Scientist: Which surface does this nanobody cover on its target, chloroplast translation initiation factor IF-1 from Lamiales?

Colleague: A patch of strands and neighbouring loops, mixing hydrophobic, polar and charged side chains. The structures are computed, and so is every verdict on whether a swap helps or hurts binding.

Scientist: I number both chains sequentially, without an antibody scheme.

The target is MTEQKWIHEGLITESLPNGMFRVQLDNGDVVLGYISGKIRRSFIRILPGDKVKIEGSRYDSTRGRIIYRLPKKDSKDSKKDSKDSKKDSKD

The starting nanobody, our first baseline, is QVKLEESGGGLVQAGGSLRLSCAASGSIFSFINMGWFRQAPGKEREFVADIRTGTGNTYYADSVKGRFTIYRDNYKNTVYLQMNSLKPEDTAVYYCNAVDVRTAEDYWGQGTQVTVSS

Predicted complex (target, then binder):
């Protein structure tokens, strides 16, 4: 199993037709991702800006299955919320 | 209306070399990759090698590592597969493949026959 599969962390950069996503991997490559049955059944939406774990076969290096969405910390909304929460109350 | 055209196949003795070419034509070229698959009679199509457009990273099936080299001529949207130290088990129809980054569509060439005799 492990020799026939690879797993990378990736950033979703764009939603594409037919339920596909453009994913920039941690090694710099761009691949196509599709959601796993687990994600689909959990009603998790995958959006540009999300970080994901994606697995694929070394026999199809351009496509991979998005197996889960990583905790959201690099979205602009998250960063904006972090900046707002840094304010100290002063009286 | 992307079109992939392969060339360079043929008959060669074991230990010999061939270079395959795949030229892409059409109005828009935003491929994630360009690469090669092969299919021997009675077997499933299998990955051989590809090159990534953005990074230039190359990837090879284990069965061809060290013997095959993929490289790209960005000037003409052409990819090449240099096949050295050919073995009879490399006999197959070799297909060029590219994946469109915007539509996620596969494009396939018509295939070129490579036959390696002992």

What happens with leucine in place of its Ile32, tryptophan in place of Tyr59 and valine in place of Asp106?

Colleague: That mutant is predicted to be harmful. It has no reliable pose, so blame is hard to assign. In the baseline, CDR1's Ile32 packs against target Val30, Val31 and Leu32, CDR2's Tyr59 hydrogen-bonds to target Asn27 and Asp29, and CDR3's Asp106 pairs with target Arg63, a salt bridge valine cannot make.

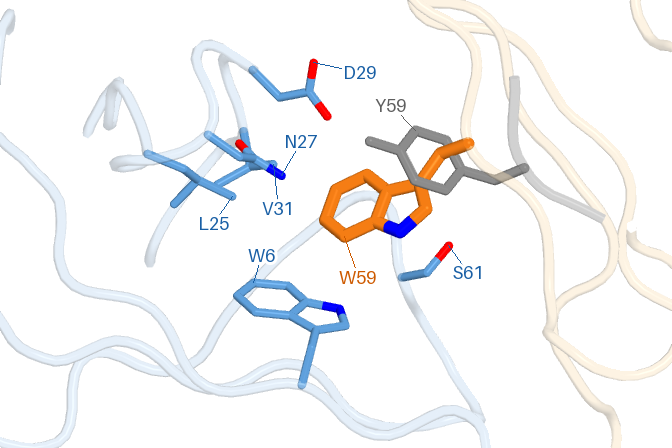
Tryptophan in place of Tyr59 near target Asn27 and Asp29, with the old side chain gray, the new orange and target residues blue. Each close-up shows one of several predicted models, with close polar atoms joined by dashes; the text counts only contacts that most of the models share.

Scientist: And leucine in place of Ile32, phenylalanine in place of Tyr59 and valine in place of Ala104?

Colleague: Much less likely to bind, by the model, and again its placement is uncertain. Phenylalanine lacks tyrosine's hydrogen-bonding hydroxyl. CDR3's Ala104 normally touches target Met20 and bonds through its backbone to Arg63.

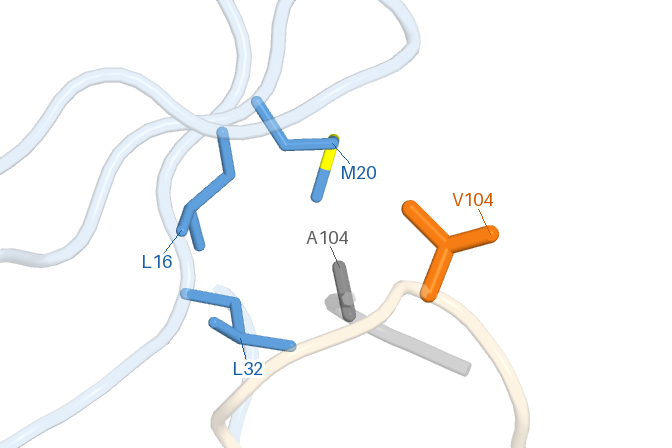
Valine in place of Ala104, with target Leu16, Met20 and Leu32.

Scientist: What about serine in place of Phe29, lysine in place of Arg52 and isoleucine in place of Val101?

Colleague: Predicted to be helpful, so this becomes the baseline. In CDR2, lysine gives up arginine's salt bridge to target Asp29 but adds a hydrogen bond to Ser61. In CDR3, Ile101 makes a backbone hydrogen bond to target Arg22, where valine packed. Position 29, in CDR1, has no lasting contact. No swap can claim the credit alone.

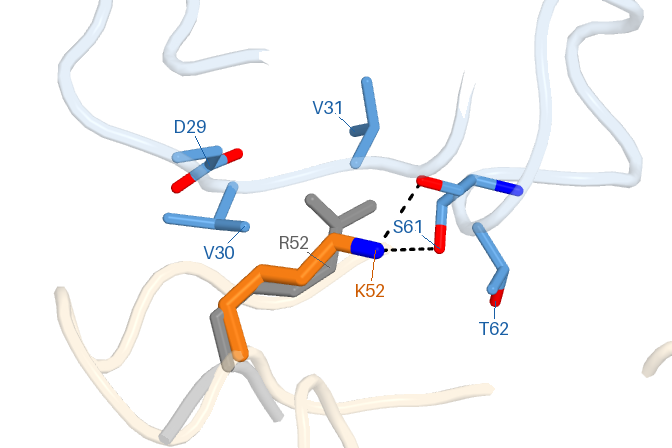
Lysine in place of Arg52, with target Asp29 and Ser61.

Scientist: Serine in place of Thr53, asparagine in place of Tyr59 and glutamine in place of Glu105?

Colleague: This mutant is less likely to bind, by the model. The shorter Asn59 trades bonds to target Asn27 and Asp29 for one to Arg58's backbone, and Lys52 loses a bond to target Ser61. Positions 53 and 105 make no steady contact.

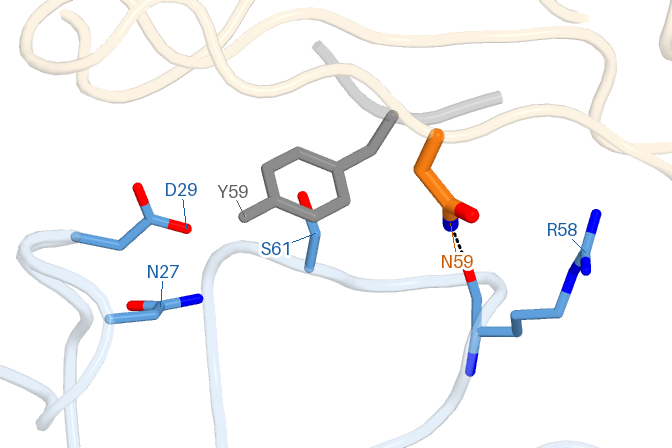
Asparagine in place of Tyr59, with target Asn27, Asp29 and Arg58.

Scientist: Asparagine in place of Tyr59, lysine in place of Val99 and phenylalanine in place of Ile101?

Colleague: Predicted to be very harmful, with no trustworthy pose. CDR3's Val99 normally rests on target Thr62, and a long, positive lysine may fit badly so near target Arg63.

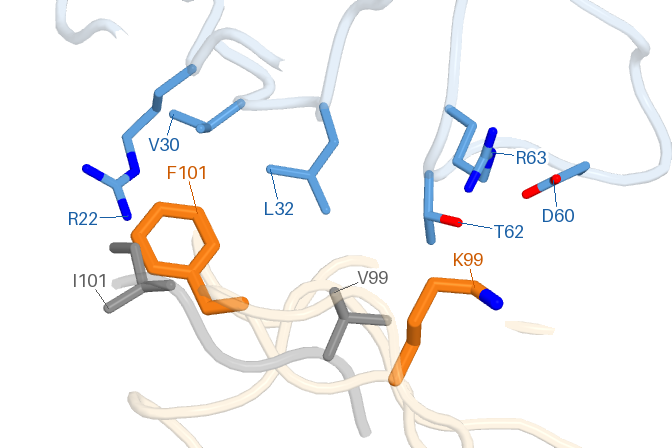
Lysine in place of Val99 and phenylalanine in place of Ile101, with target Arg22, Thr62 and Arg63.

Scientist: Asparagine in place of Asp50, valine in place of Thr55 and phenylalanine in place of Tyr59?

Colleague: By the model, far less likely to bind, and the pose is unresolved. These CDR2 swaps remove both hydroxyls that bond to target Asp29 and neutralize the aspartate that bonds to Ser61.

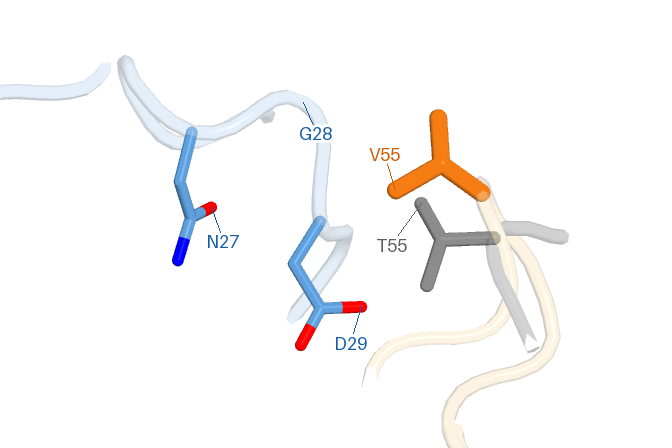
Valine in place of Thr55, with target Gly28 and Asp29.

Scientist: Threonine in place of Ile28, serine in place of Thr53 and glutamine in place of Glu105?

Colleague: More likely to bind, by the model, and our new baseline. Gln105 only grazes target Arg63 and the others make no steady contact, so the effect may be indirect. The binder's Ile32 shifts from target Leu32 to Thr62, Ile101 takes up Leu32, and Arg102 gains a salt bridge to target Glu14, though hydrogen bonds elsewhere disappear.

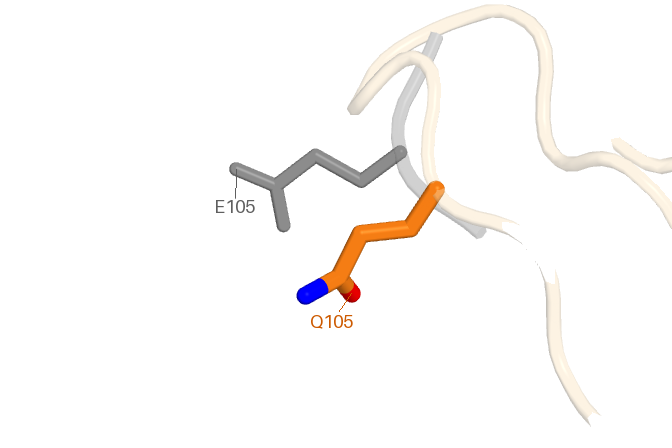
Glutamine in place of Glu105, with no target residue near enough to draw.

Scientist: Asparagine in place of Asp50, leucine in place of Tyr59 and valine in place of Ile101?

Colleague: The prediction is strongly harmful. Asn50 still bonds to target Ser61, but Leu59 abandons Asn27 and Asp29 to lie against the target's own Tyr59. The smaller Val101 keeps target Arg22 and Leu32 but loses Leu16.

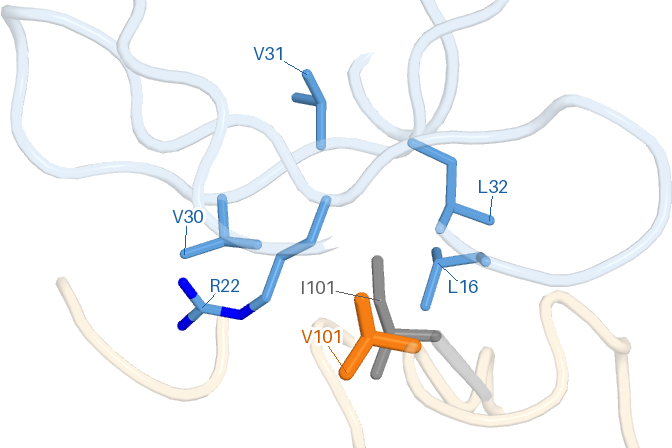
Valine in place of Ile101, with target Leu16, Arg22 and Leu32.

Scientist: Glycine in place of Asp50, threonine in place of Lys52 and phenylalanine in place of Tyr59?

Colleague: Much less likely to bind, by the model, and the nanobody shifts. Gly50 and Thr52 lose the bonds to target Ser61, although threonine bonds to Asp29. Phe59 moves onto target Trp6 and Ser61. The polar network probably helps fix the orientation.

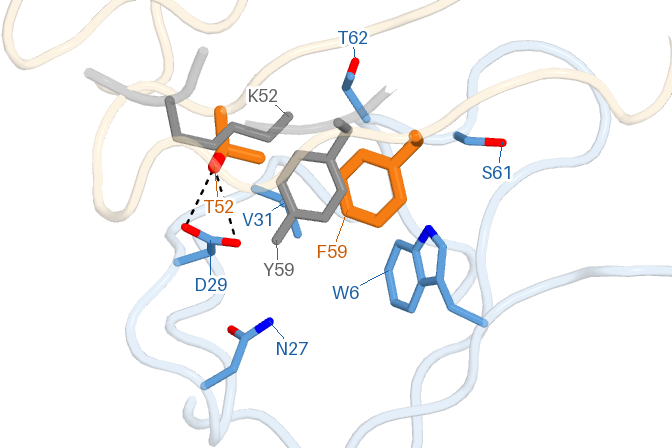
Threonine in place of Lys52 and phenylalanine in place of Tyr59, with target Trp6, Asp29 and Ser61.

Scientist: Leucine in place of Ile32, arginine in place of Lys52 and glutamate in place of Gln105?

Colleague: Predicted to be very harmful. Arginine regains the salt bridge to target Asp29, leucine adds Val31, and position 105 still brushes Arg63. The binder's Arg102 loses target Glu14, but the contacts hardly explain so large a drop.

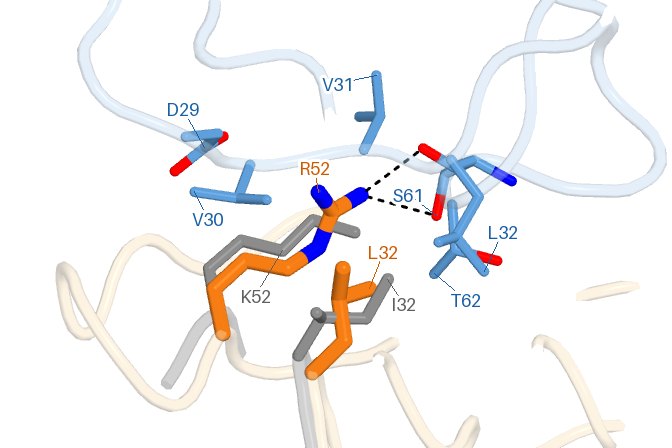
Arginine in place of Lys52 and leucine in place of Ile32, with target Asp29, Val31 and Ser61.

Scientist: Histidine in place of Ile32, proline in place of Lys52 and valine in place of Asn57?

Colleague: Far less likely to bind, by the model, which cannot place it reliably. Proline and valine cannot donate the hydrogen bonds these CDR2 positions give target Ser61 and Asp29, and histidine brings polarity beside target Val30.

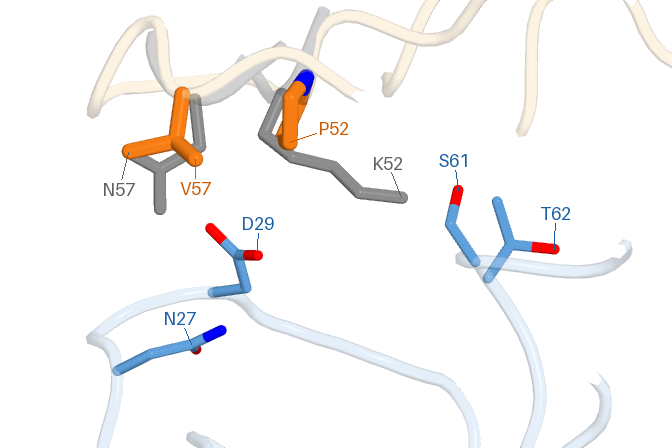
Proline in place of Lys52 and valine in place of Asn57, laid onto the earlier pose, with target Asp29 and Ser61.

Scientist: Leucine in place of Ile32, histidine in place of Asp50 and phenylalanine in place of Ile101?

Colleague: This mutant is predicted to be very harmful too. His50 keeps a bond to target Ser61, but Lys52 loses one. The binder's Leu32 trades target Thr62 for Val31 and Leu32, and Phe101 misses Leu16, suggesting that bulk cannot substitute for shape.

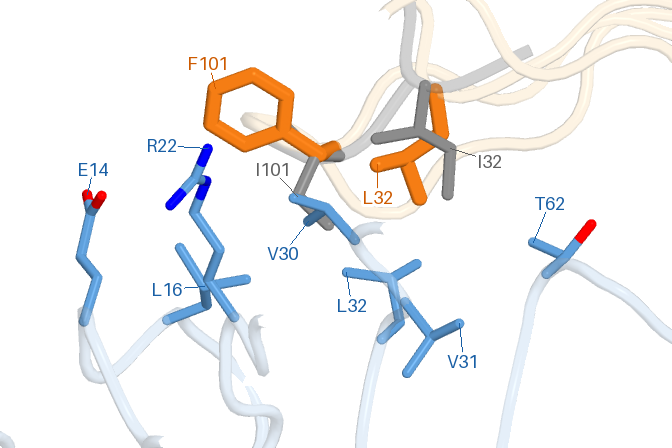
Phenylalanine in place of Ile101 and leucine in place of Ile32, with target Leu16, Val30 and Leu32.

Scientist: Aspartate in place of Thr55, methionine in place of Ala104 and alanine in place of Asp106?

Colleague: Much less likely to bind, by the model, with no dependable pose. Asp55 may repel target Asp29, and Ala106 cannot pair with Arg63. Methionine's effect beside target Leu32 is unclear.

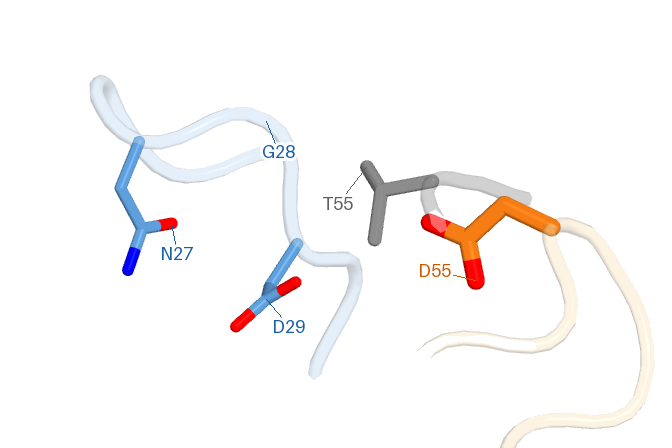
Aspartate in place of Thr55, with target Gly28 and Asp29.

Scientist: Glycine in place of Ile32, serine in place of Thr55 and tyrosine in place of Val99?

Colleague: Strongly harmful, in the prediction, and the placement is doubtful. Glycine removes the side chain covering target Val30 and Thr62, tyrosine may crowd Thr62, and serine keeps threonine's hydroxyl but has less to pack against target Gly28.

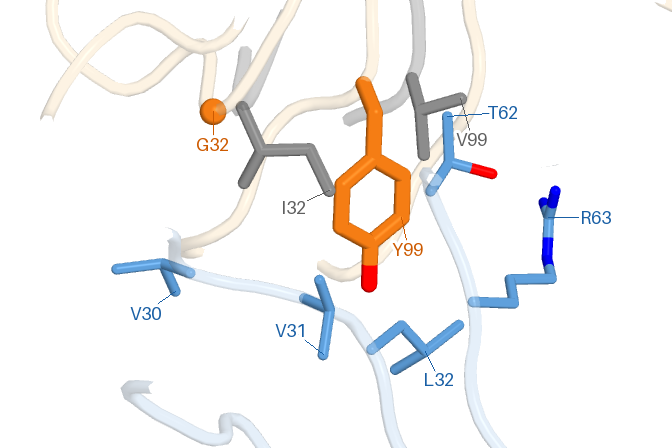
Tyrosine in place of Val99 and glycine in place of Ile32, with target Val30 and Thr62.

Scientist: Asparagine in place of Asp50, serine in place of Ile101 and asparagine in place of Gln105?

Colleague: By the model, far less likely to bind. Asn50 bonds to target Ser61 and Thr62, but Ser101 loses the hydrophobic Leu16 and Leu32, and Asn105 leaves Arg63. The binder's Lys52 and Tyr59 also lose hydrogen bonds.

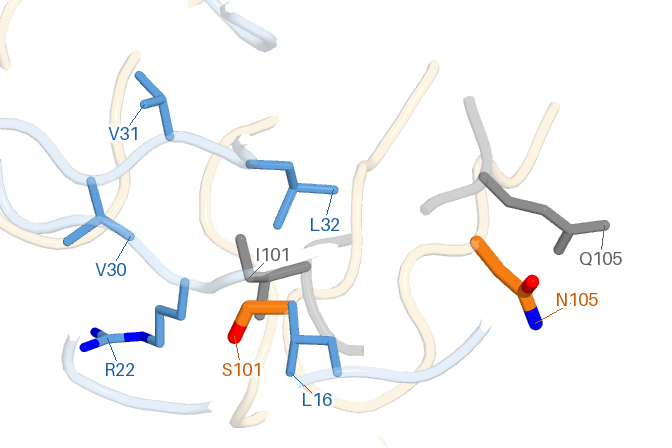
Serine in place of Ile101 and asparagine in place of Gln105, with target Leu16, Arg22 and Leu32.

Scientist: Leucine in place of Phe31, asparagine in place of Tyr59 and isoleucine in place of Ala104?

Colleague: Predicted to be helpful, and it becomes the baseline. Ile104 loses alanine's backbone bond to target Arg63 but spreads from Leu32 onto Pro17 and Met20. That packing may outweigh Asn59's loss of target Asn27 and Asp29, though no mutant isolates it. CDR1's Leu31 makes no steady contact.

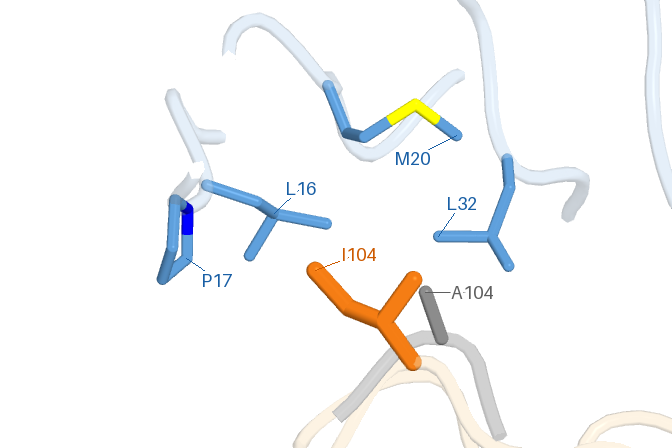
Isoleucine in place of Ala104, with target Pro17, Met20 and Leu32.

Scientist: Which design comes out best?

Colleague: That one, with a confidently modelled interface and a far better predicted chance of binding than the start. It carries Thr28, Ser29, Leu31, Lys52, Ser53, Asn59, Ile101, Ile104 and Gln105.

Its sequence is QVKLEESGGGLVQAGGSLRLSCAASGSTSSLINMGWFRQAPGKEREFVADIKSGTGNTNYADSVKGRFTIYRDNYKNTVYLQMNSLKPEDTAVYYCNAVDIRTIQDYWGQGTQVTVSS

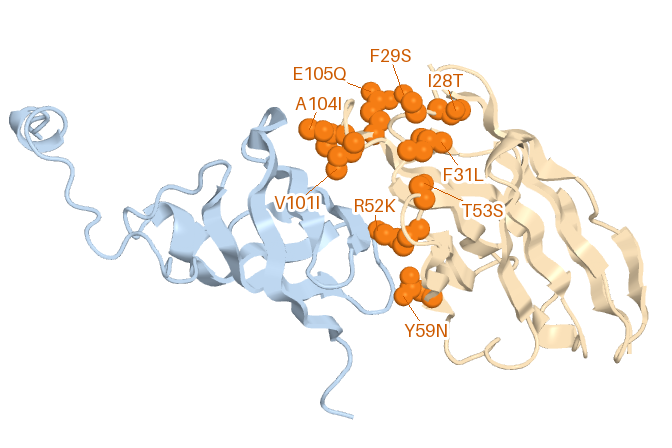
The final complex, with the target pale blue, the binder pale orange and changed side chains as orange spheres.

Scientist: So what does this target want?

Colleague: The predictions favor branched hydrophobic side chains on the binder: Ile32 and Val99 around target Val30 and Thr62, and Ile101 and Ile104 over target Pro17, Met20, Arg22 and Leu32. They favor polar partners in CDR2: Thr55 and Asn57 for target Asp29, and Asp50 and Lys52 for Ser61. In the framework, Phe47 packs on target Tyr59 and Asp62 pairs with Arg58, while CDR3's Asp106 pairs with Arg63. The binder's Tyr59 can be spared in the right company.

Since the swaps come in groups, the warnings are inferences. The predictions disfavor replacing Ile32 or Asp50, enlarging Val99, shrinking Ile101 or making it aromatic, removing Asp106's charge, and facing target Asp29 with an acid or without hydrogen-bond donors.